# Side-chain substitutions in a minibinder against a Rathayibacter DUF3168 protein

The target is a DUF3168 domain-containing protein from an unclassified Rathayibacter.

Target sequence: MMIREHYEAVAALLTADADLAGKVHASALVSPDGKLQRSTYVIVYPTPPDELNDERTAVKARVDSKATYHYEVRAVSVSALGCADLVDRLLTRLVGATPVVAGRKVSSLELDTVDRVLPDTNVSPPLYYCDVTFMFISRKDVS

Starting binder: SELERIARALLAARFESFEEELRRIEEFAREVLRRSRDPEVRHRAEKLLRAVEEGKKGKASRSKVRFRLHRLLQALAA

Backbone model:
């Protein structure tokens, strides 16, 4: 399973970028007044994997605890163009990168979707966001 | 909430087929859209419905559909 370790590996790909260090969070930021924080930042949502169990496979041990990970990453900015710039940076850092997880053989991240930049309808003036989804496969490293 | 509880139950449930899983998840996502006024929750439910439709066409894996359900659950729990 190792949800935390995979999350940290993905987040590390972003925090290695000096412009993103300190801006990567697991949830939306809320200011002390209870309102969404108006700043430029990135959310990486921690989500458990889907483990593949093929019942036609002869032995469970041979499957090597294969798991498919999906990650949604949300770019947040005070402007639509600022959000788009942040998405460009996320794509540069994540597409084709390989998360490093101890004891796992992990594929490179594949881009799944890039949504439109949208205004948050609960906020005035608007806070902009864009969701980007990636996937990769993690297997137990039997070496 | 009741919706949060249902989402957790759907994620924990075993289904006899992917088709049945999609039917149950679709029903739930439509119920969420009927009952919730939270724009983020509604956004997540809409993305889940799109993934269900892709799944019916063989264009979305079970793991992608379940991922979208997890994201909806996280929004419901916030």
């Amino acid at each position: 399973m190792m949800i935390r370790e995979h999350y940290e590996a993905v987040a590390a790909l972003l925090t290695a970028d000096a412009d993103l260090a300190g801006k990567v969070h697991a949830s939306a930021l809320v200011s002390p007044d209870g309102k969404l924080q108006r700043s430029t930042y990135v959310i990486v949502y921690p989500t458990p994997p889907d483990e593949l169990n093929d019942e036609r496979t002869a032995v469970k041990a041979r499957v090597d605890s294969k798991a498919t990970y999906h990650y949604e990453v949300r770019a947040v900015s005070v402007s639509a163009l600022g959000c788009a710039d942040l998405v460009d940076r996320l794509l540069t850092r994540l597409v084709g990168a390989t998360p490093v997880v101890a004891g796992r053989k992990v594929s490179s991240l594949e881009l799944d979707t890039v949504d439109r930049v949208l205004p948050d309808t609960n906020v005035s003036p608007p806070l902009y966001y864009c969701d980007v989804t990636f996937m990769f496969i993690s297997r137990k490293d039997v070496s | 909430s009741e919706l949060e509880r249902i989402a957790r139950a759907l994620l924990a449930a075993r289904f006899e087929s992917f088709e049945e899983e999609l039917r149950r998840i679709e029903e739930f996502a439509r119920e969420v859209l009927r009952r919730s006024r939270d724009p983020e929750v509604r956004h997540r439910a809409e993305k889940l419905l799109r993934a269900v439709e892709e799944g019916k066409k063989g264009k979305a894996s079970r793991s992608k559909v379940r991922f979208r359900l997890h994201r909806l659950l996280q929004a419901l729990a916030a």

All structures and changes in binding described here are predicted, not measured.

## R14G/H43Y

Binder R14 lies in a loop with no steady target contact, while H43, on helix 3, hydrogen-bonds to target D131. A colleague expects R14G/H43Y to bind more poorly than the starting design. Do the predictions agree?

No, they favor stronger binding, and this becomes the best design so far. Y43 keeps the hydrogen bond and also packs against target Y129 and D131, while G14 makes no lasting contact. The larger aromatic ring is a plausible source of the gain, though neither substitution is tested alone.

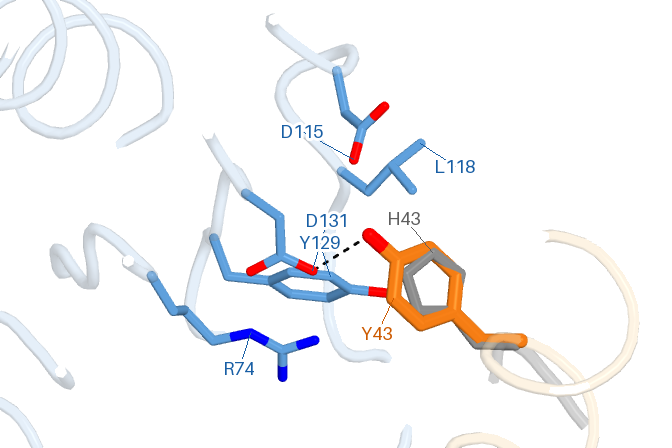
H43Y near target R74, D115, L118, Y129 and D131, with the old side chain gray, the new one orange and target residues blue. These views use one predicted model apiece and draw its polar contacts as dashes; the text counts only contacts that most of the models share.

## H70I

Binder H70, on helix 4, rests against target T47 and P48. Is predicted binding lower or higher after H70I?

Much lower, so H70 stays. I70 lies against target N53 instead. Binder S63 loses its contacts with target T68 and H70, and binder R66 loses its salt bridge to target D50, although binder R62 gains one to D54. These shifts suggest that a branched side chain cannot seat the helix as the flat ring does.

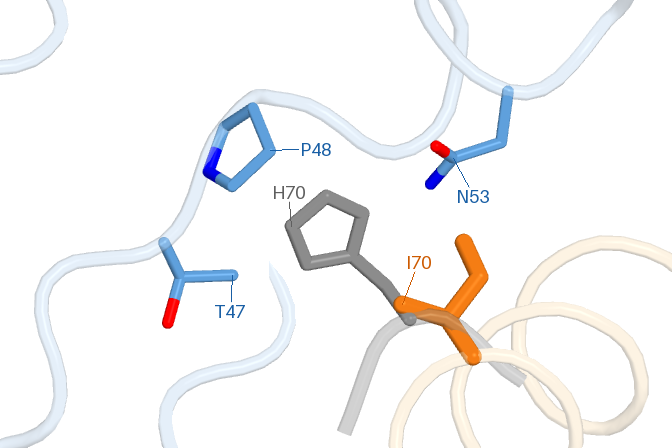
H70I with target T47, P48 and N53.

## K64N

Binder K64, on helix 4, packs against target D112 and forms a salt bridge with it. True or false: K64N boosts predicted affinity.

False; it goes down, and lysine is retained. N64 touches target H70 but no longer engages D112, probably because asparagine lacks both the reach and the charge.

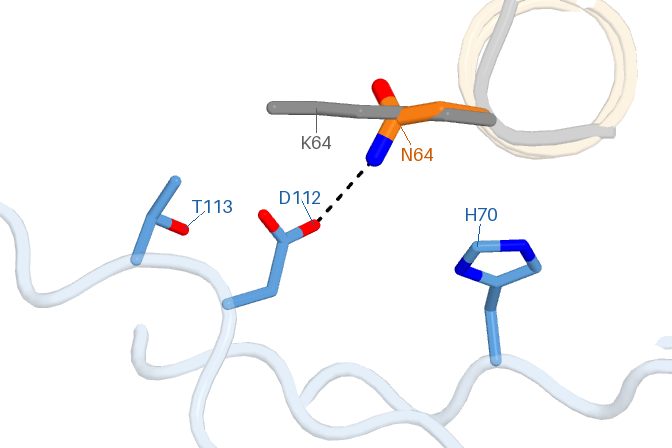
K64N with target H70, D112 and T113.

## A12V/R66Y

Binder A12, on helix 1, only grazes target R56, and R66, on helix 4, forms a salt bridge with target D50. Does A12V/R66Y weaken the binder's predicted hold?

Yes, greatly, and both substitutions are dropped. The complex cannot be modelled with confidence, so there are no new contacts to read. Losing the charge beside D50 may matter, as may a bulkier residue in helix 1; this design cannot separate them.

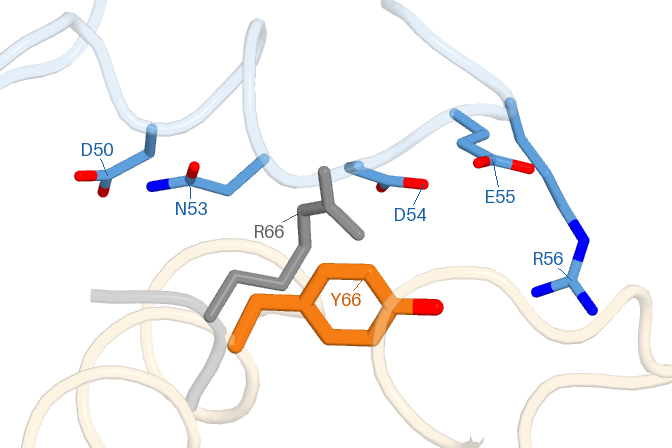
R66Y with target D50, N53, D54, E55 and R56.

## P39Q

Binder P39, on helix 3, makes only light contact with target N122. Is P39Q a predicted gain, a loss or a wash?

A gain, and it joins the best design so far. Q39 hydrogen-bonds to target D120 and T121, including the T121 backbone, and packs against N122. Proline has no polar side-chain group to offer this loop, so glutamine's flexible amide is likely the better match.

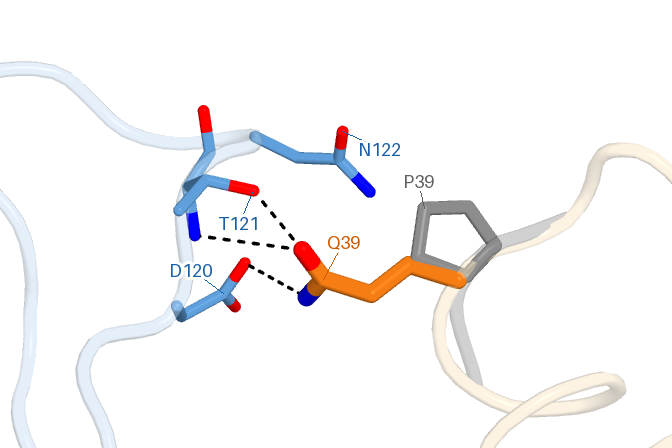
P39Q with target D120, T121 and N122.

## R44Q

Binder R44, on helix 3, forms salt bridges with target E72 and D131 but sits close to the positively charged target R74. Is modelled binding gained or reduced with R44Q?

Gained, and Q44 is carried forward. It hydrogen-bonds to target E72. Nearby, binder Y43 lets go of D131, and target T47 trades contact with binder H70 for contact with binder R71, which also moves near target R74. Relieving repulsion at position 44 may outweigh the lost salt bridges, especially as binder K47 already pairs with the same acids.

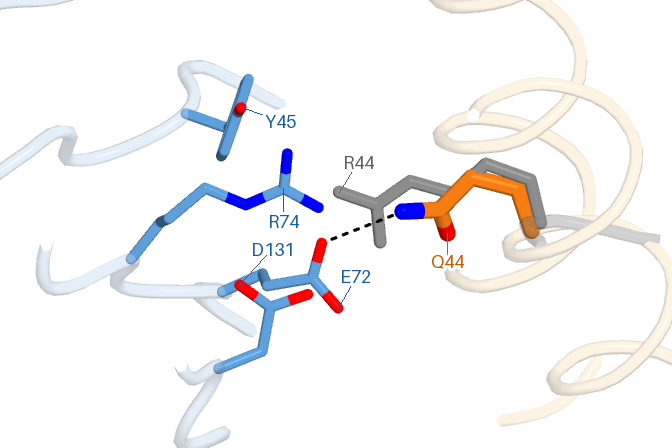
R44Q with target Y45, E72, R74 and D131.

## Y43S/Q44R

In the best design so far, Y43 hydrogen-bonds to target D115 and packs against L118 and Y129, while Q44 hydrogen-bonds to target E72. Would a colleague be right to expect poorer binding from Y43S/Q44R?

Yes, predicted binding is far poorer, and the pair is discarded. Neither new residue keeps a steady target contact. Binder Q39 also loses its bond to target D120, and binder R62 its salt bridge to D50. Serine is probably too small to replace the ring, and arginine reverses an earlier gain, so both may contribute.

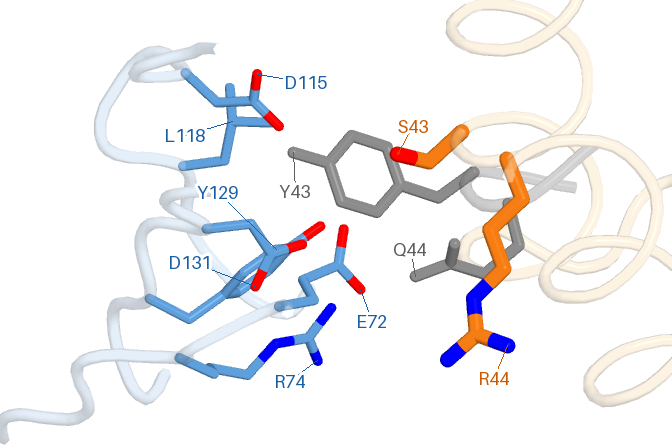
Y43S/Q44R with target E72, R74, D115, L118, Y129 and D131.

## K47R

Binder K47, on helix 3, forms salt bridges with target E72, D115 and D131. Does K47R leave predicted binding lower or higher?

Far lower, so lysine stays. Yet R47 keeps those salt bridges and adds packing against D131. Binder Y43 switches from target D115 to D131, and binder R71 leaves target T47. The broad guanidinium group may disturb its neighbors, but the contacts do not explain so large a loss.

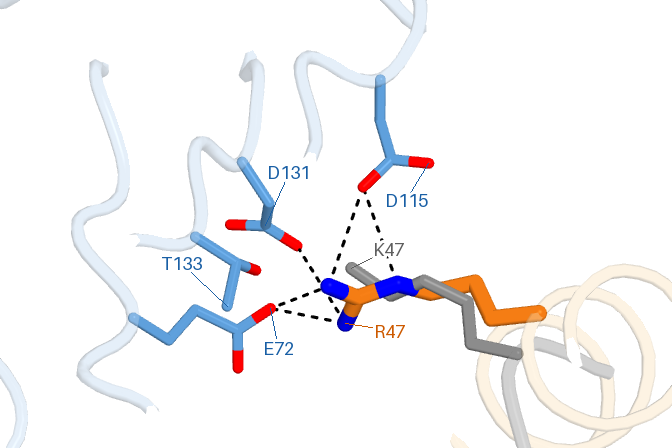
K47R with target E72, D115, D131 and T133.

## K64R/F67L

On helix 4, binder K64 lies against target H70 and pairs with D112, while F67 packs against target T47, H70, Y71, E72 and T133. True or false: K64R/F67L raises computed affinity.

False; it falls sharply, and neither substitution is kept. No reliable binding arrangement emerges. Leucine may fail to cover the surface beneath the phenyl ring, or arginine may fit poorly beside D112, and either could account for the result.

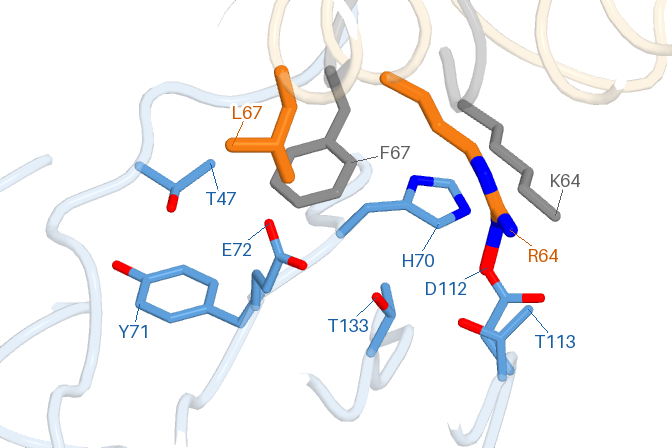
K64R/F67L with target T47, H70, Y71, E72, D112, T113 and T133.

## R62K

Binder R62, on helix 4, forms a salt bridge with target D50. Does R62K reduce how well the binder is predicted to hold on?

No, the hold is about the same, and the best design so far keeps R62. K62 makes only glancing contact with D50, which suggests that this particular salt bridge contributes little.

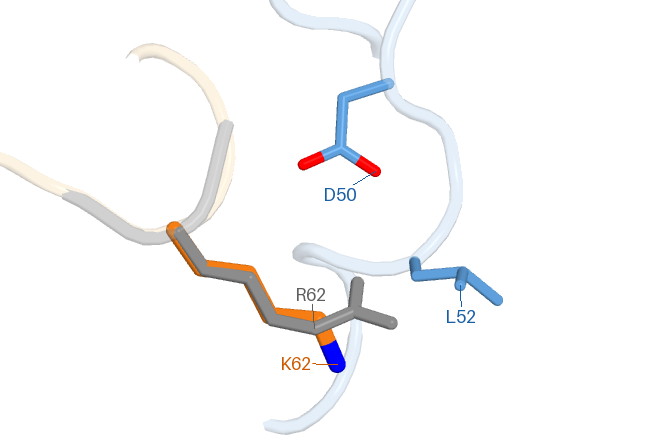
R62K with target D50 and L52.

## K47L

The charged tip of binder K47 sits among target E72, D115 and D131. What is the prediction for K47L: gain, loss or wash?

A large loss, and the substitution is rejected. The variant cannot be placed confidently on the target. Leucine would put a hydrocarbon among carboxylates, probably hindering their access to water while offering no compensating charge.

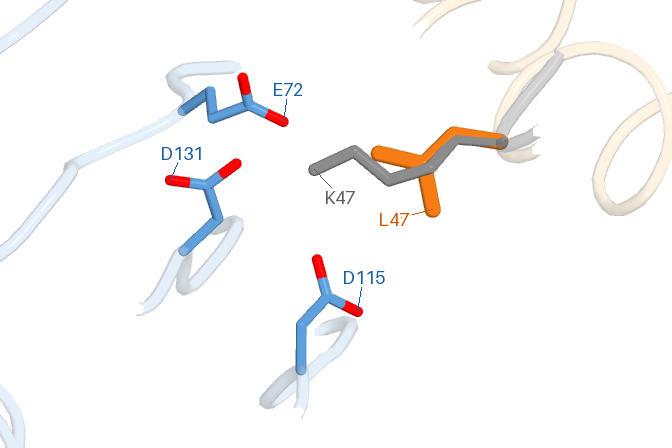
K47L laid onto the earlier design's pose, with target E72, D115 and D131.

## S63A

Binder S63, on helix 4, packs against target D50 and T68 and hydrogen-bonds to target H70. Is predicted binding gained or reduced with S63A?

Neither; it is essentially unchanged, and serine remains. A63 preserves the packing without the hydrogen bond, and binder Y43 loses its bond to target D115. The hydroxyl at 63 seems dispensable, with a small side chain enough for the fit.

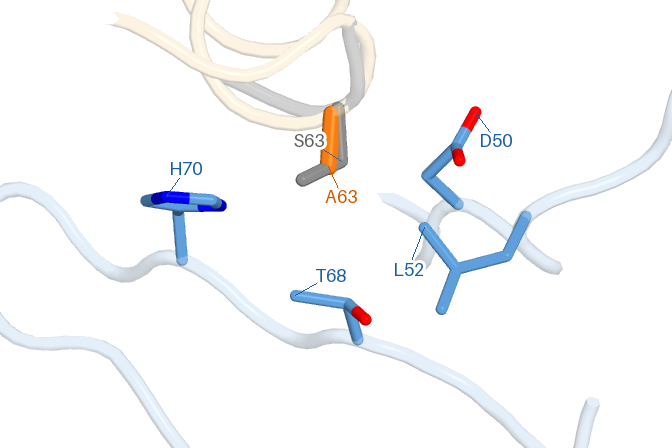
S63A with target D50, L52, T68 and H70.

## E40L/R68K

Binder E40, on helix 3, pairs with target R74. Binder R68, on helix 4, forms a salt bridge with target E72 and hydrogen-bonds to T133. A colleague thinks E40L/R68K binds more poorly than the best design so far. Is that the prediction?

Yes, by a wide margin, so both original residues stay. The model finds no convincing pose. Leucine removes a charge partner for R74, and lysine may not span E72 and T133 as arginine does, but their separate effects are unknown.

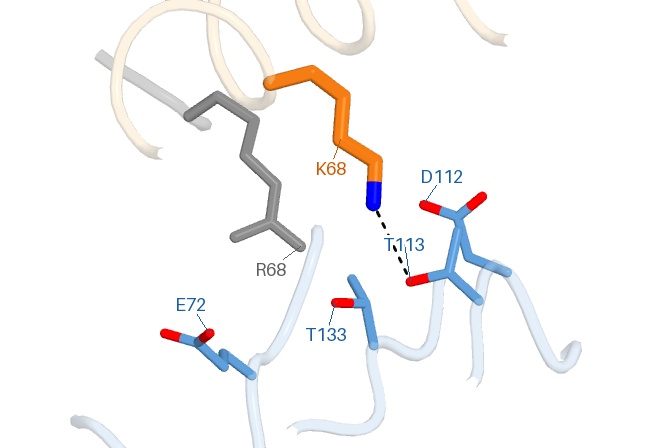
R68K with target E72, D112, T113 and T133.

## Q39H

Binder Q39 hydrogen-bonds to target D120 and T121. Is computed binding lower or higher after Q39H?

It is about level, and Q39 is retained. H39 hydrogen-bonds to target Y129 instead. This position apparently benefits from a polar side chain without requiring one particular partner.

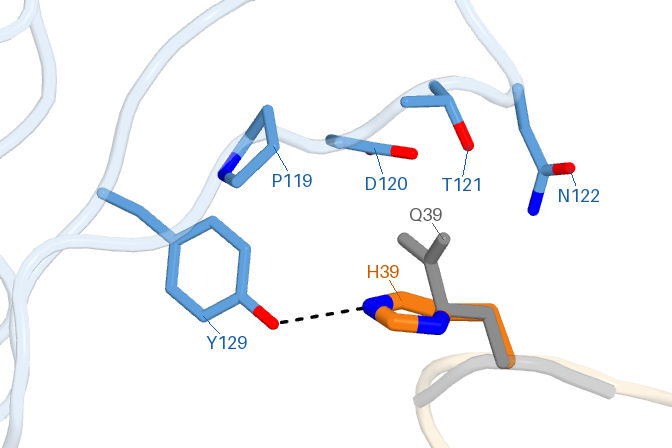
Q39H with target P119, D120, T121, N122 and Y129.

## R71K

Binder R71, on helix 4, packs against target Y45, T47 and E72 and forms a salt bridge with E72, though it lies near target R74. True or false: R71K improves predicted affinity.

False; it drops steeply, and arginine stays. The pose becomes too uncertain to yield contacts. Since the charge is preserved, arginine's length and flat guanidinium group probably matter for the packing.

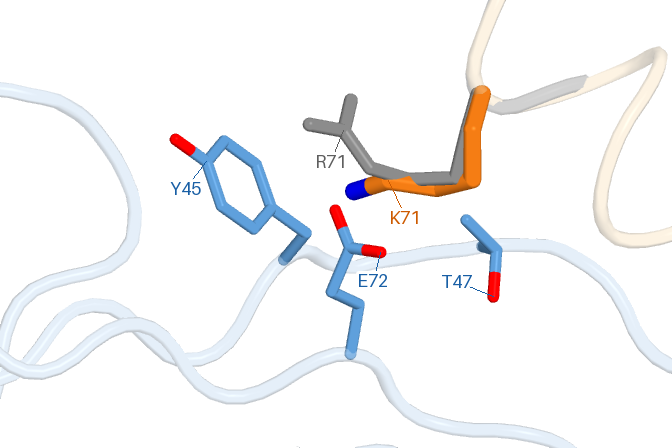
R71K laid onto the earlier design's pose, with target Y45, T47 and E72.

## K47Q

Binder K47 offers a positive charge to the cluster of target E72, D115 and D131. Does K47Q loosen the predicted hold?

Yes, severely, and K47 is kept. No dependable pose is found. Glutamine can hydrogen-bond but cannot offset the acids' charge. Taken with the leucine and arginine designs, this suggests that the site needs both a positive charge and lysine's slender shape.

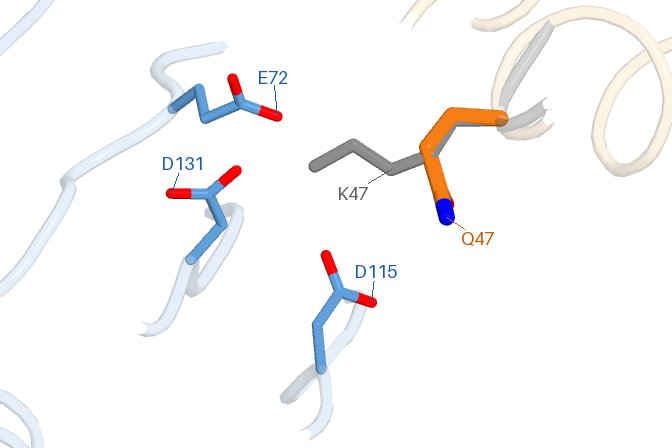
K47Q laid onto the earlier design's pose, with target E72, D115 and D131.

## The resulting design

The best design overall carries R14G/P39Q/H43Y/R44Q. It is predicted to bind far better than the starting design, and its interface is modelled with confidence.

Final binder: SELERIARALLAAGFESFEEELRRIEEFAREVLRRSRDQEVRYQAEKLLRAVEEGKKGKASRSKVRFRLHRLLQALAA

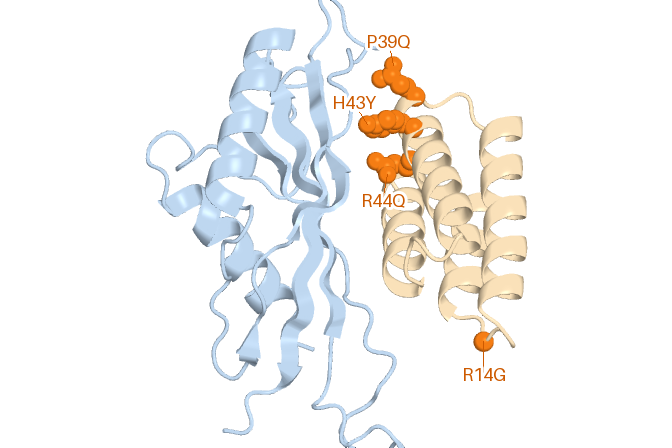
The whole final complex, with the target pale blue, the binder pale orange and side chains that differ from the start as orange spheres.

## What this target wants from a binder

On binder helix 3, the predictions favor lysine at 47, facing target E72, D115 and D131. They also favor neutral glutamine over arginine at 44, near target R74, and a polar residue such as glutamine or histidine at 39. Tyrosine at 43 appears to suit target L118 and Y129, though it is only changed in pairs.

On binder helix 4, they favor H70 beside target P48, K64 beside D112 and R71 against Y45, T47 and E72. Binder E40, R66, F67 and R68 are sensible to keep, with less certainty because each is replaced only alongside another residue. Binder position 62 tolerates lysine, and 63 tolerates alanine.

The predictions argue against removing the charge at binder 47 or 64, placing isoleucine at 70, and treating lysine and arginine as interchangeable at 47 or 71. On this largely acidic surface, a positive side chain seems to help only where its shape and neighbors also suit the site.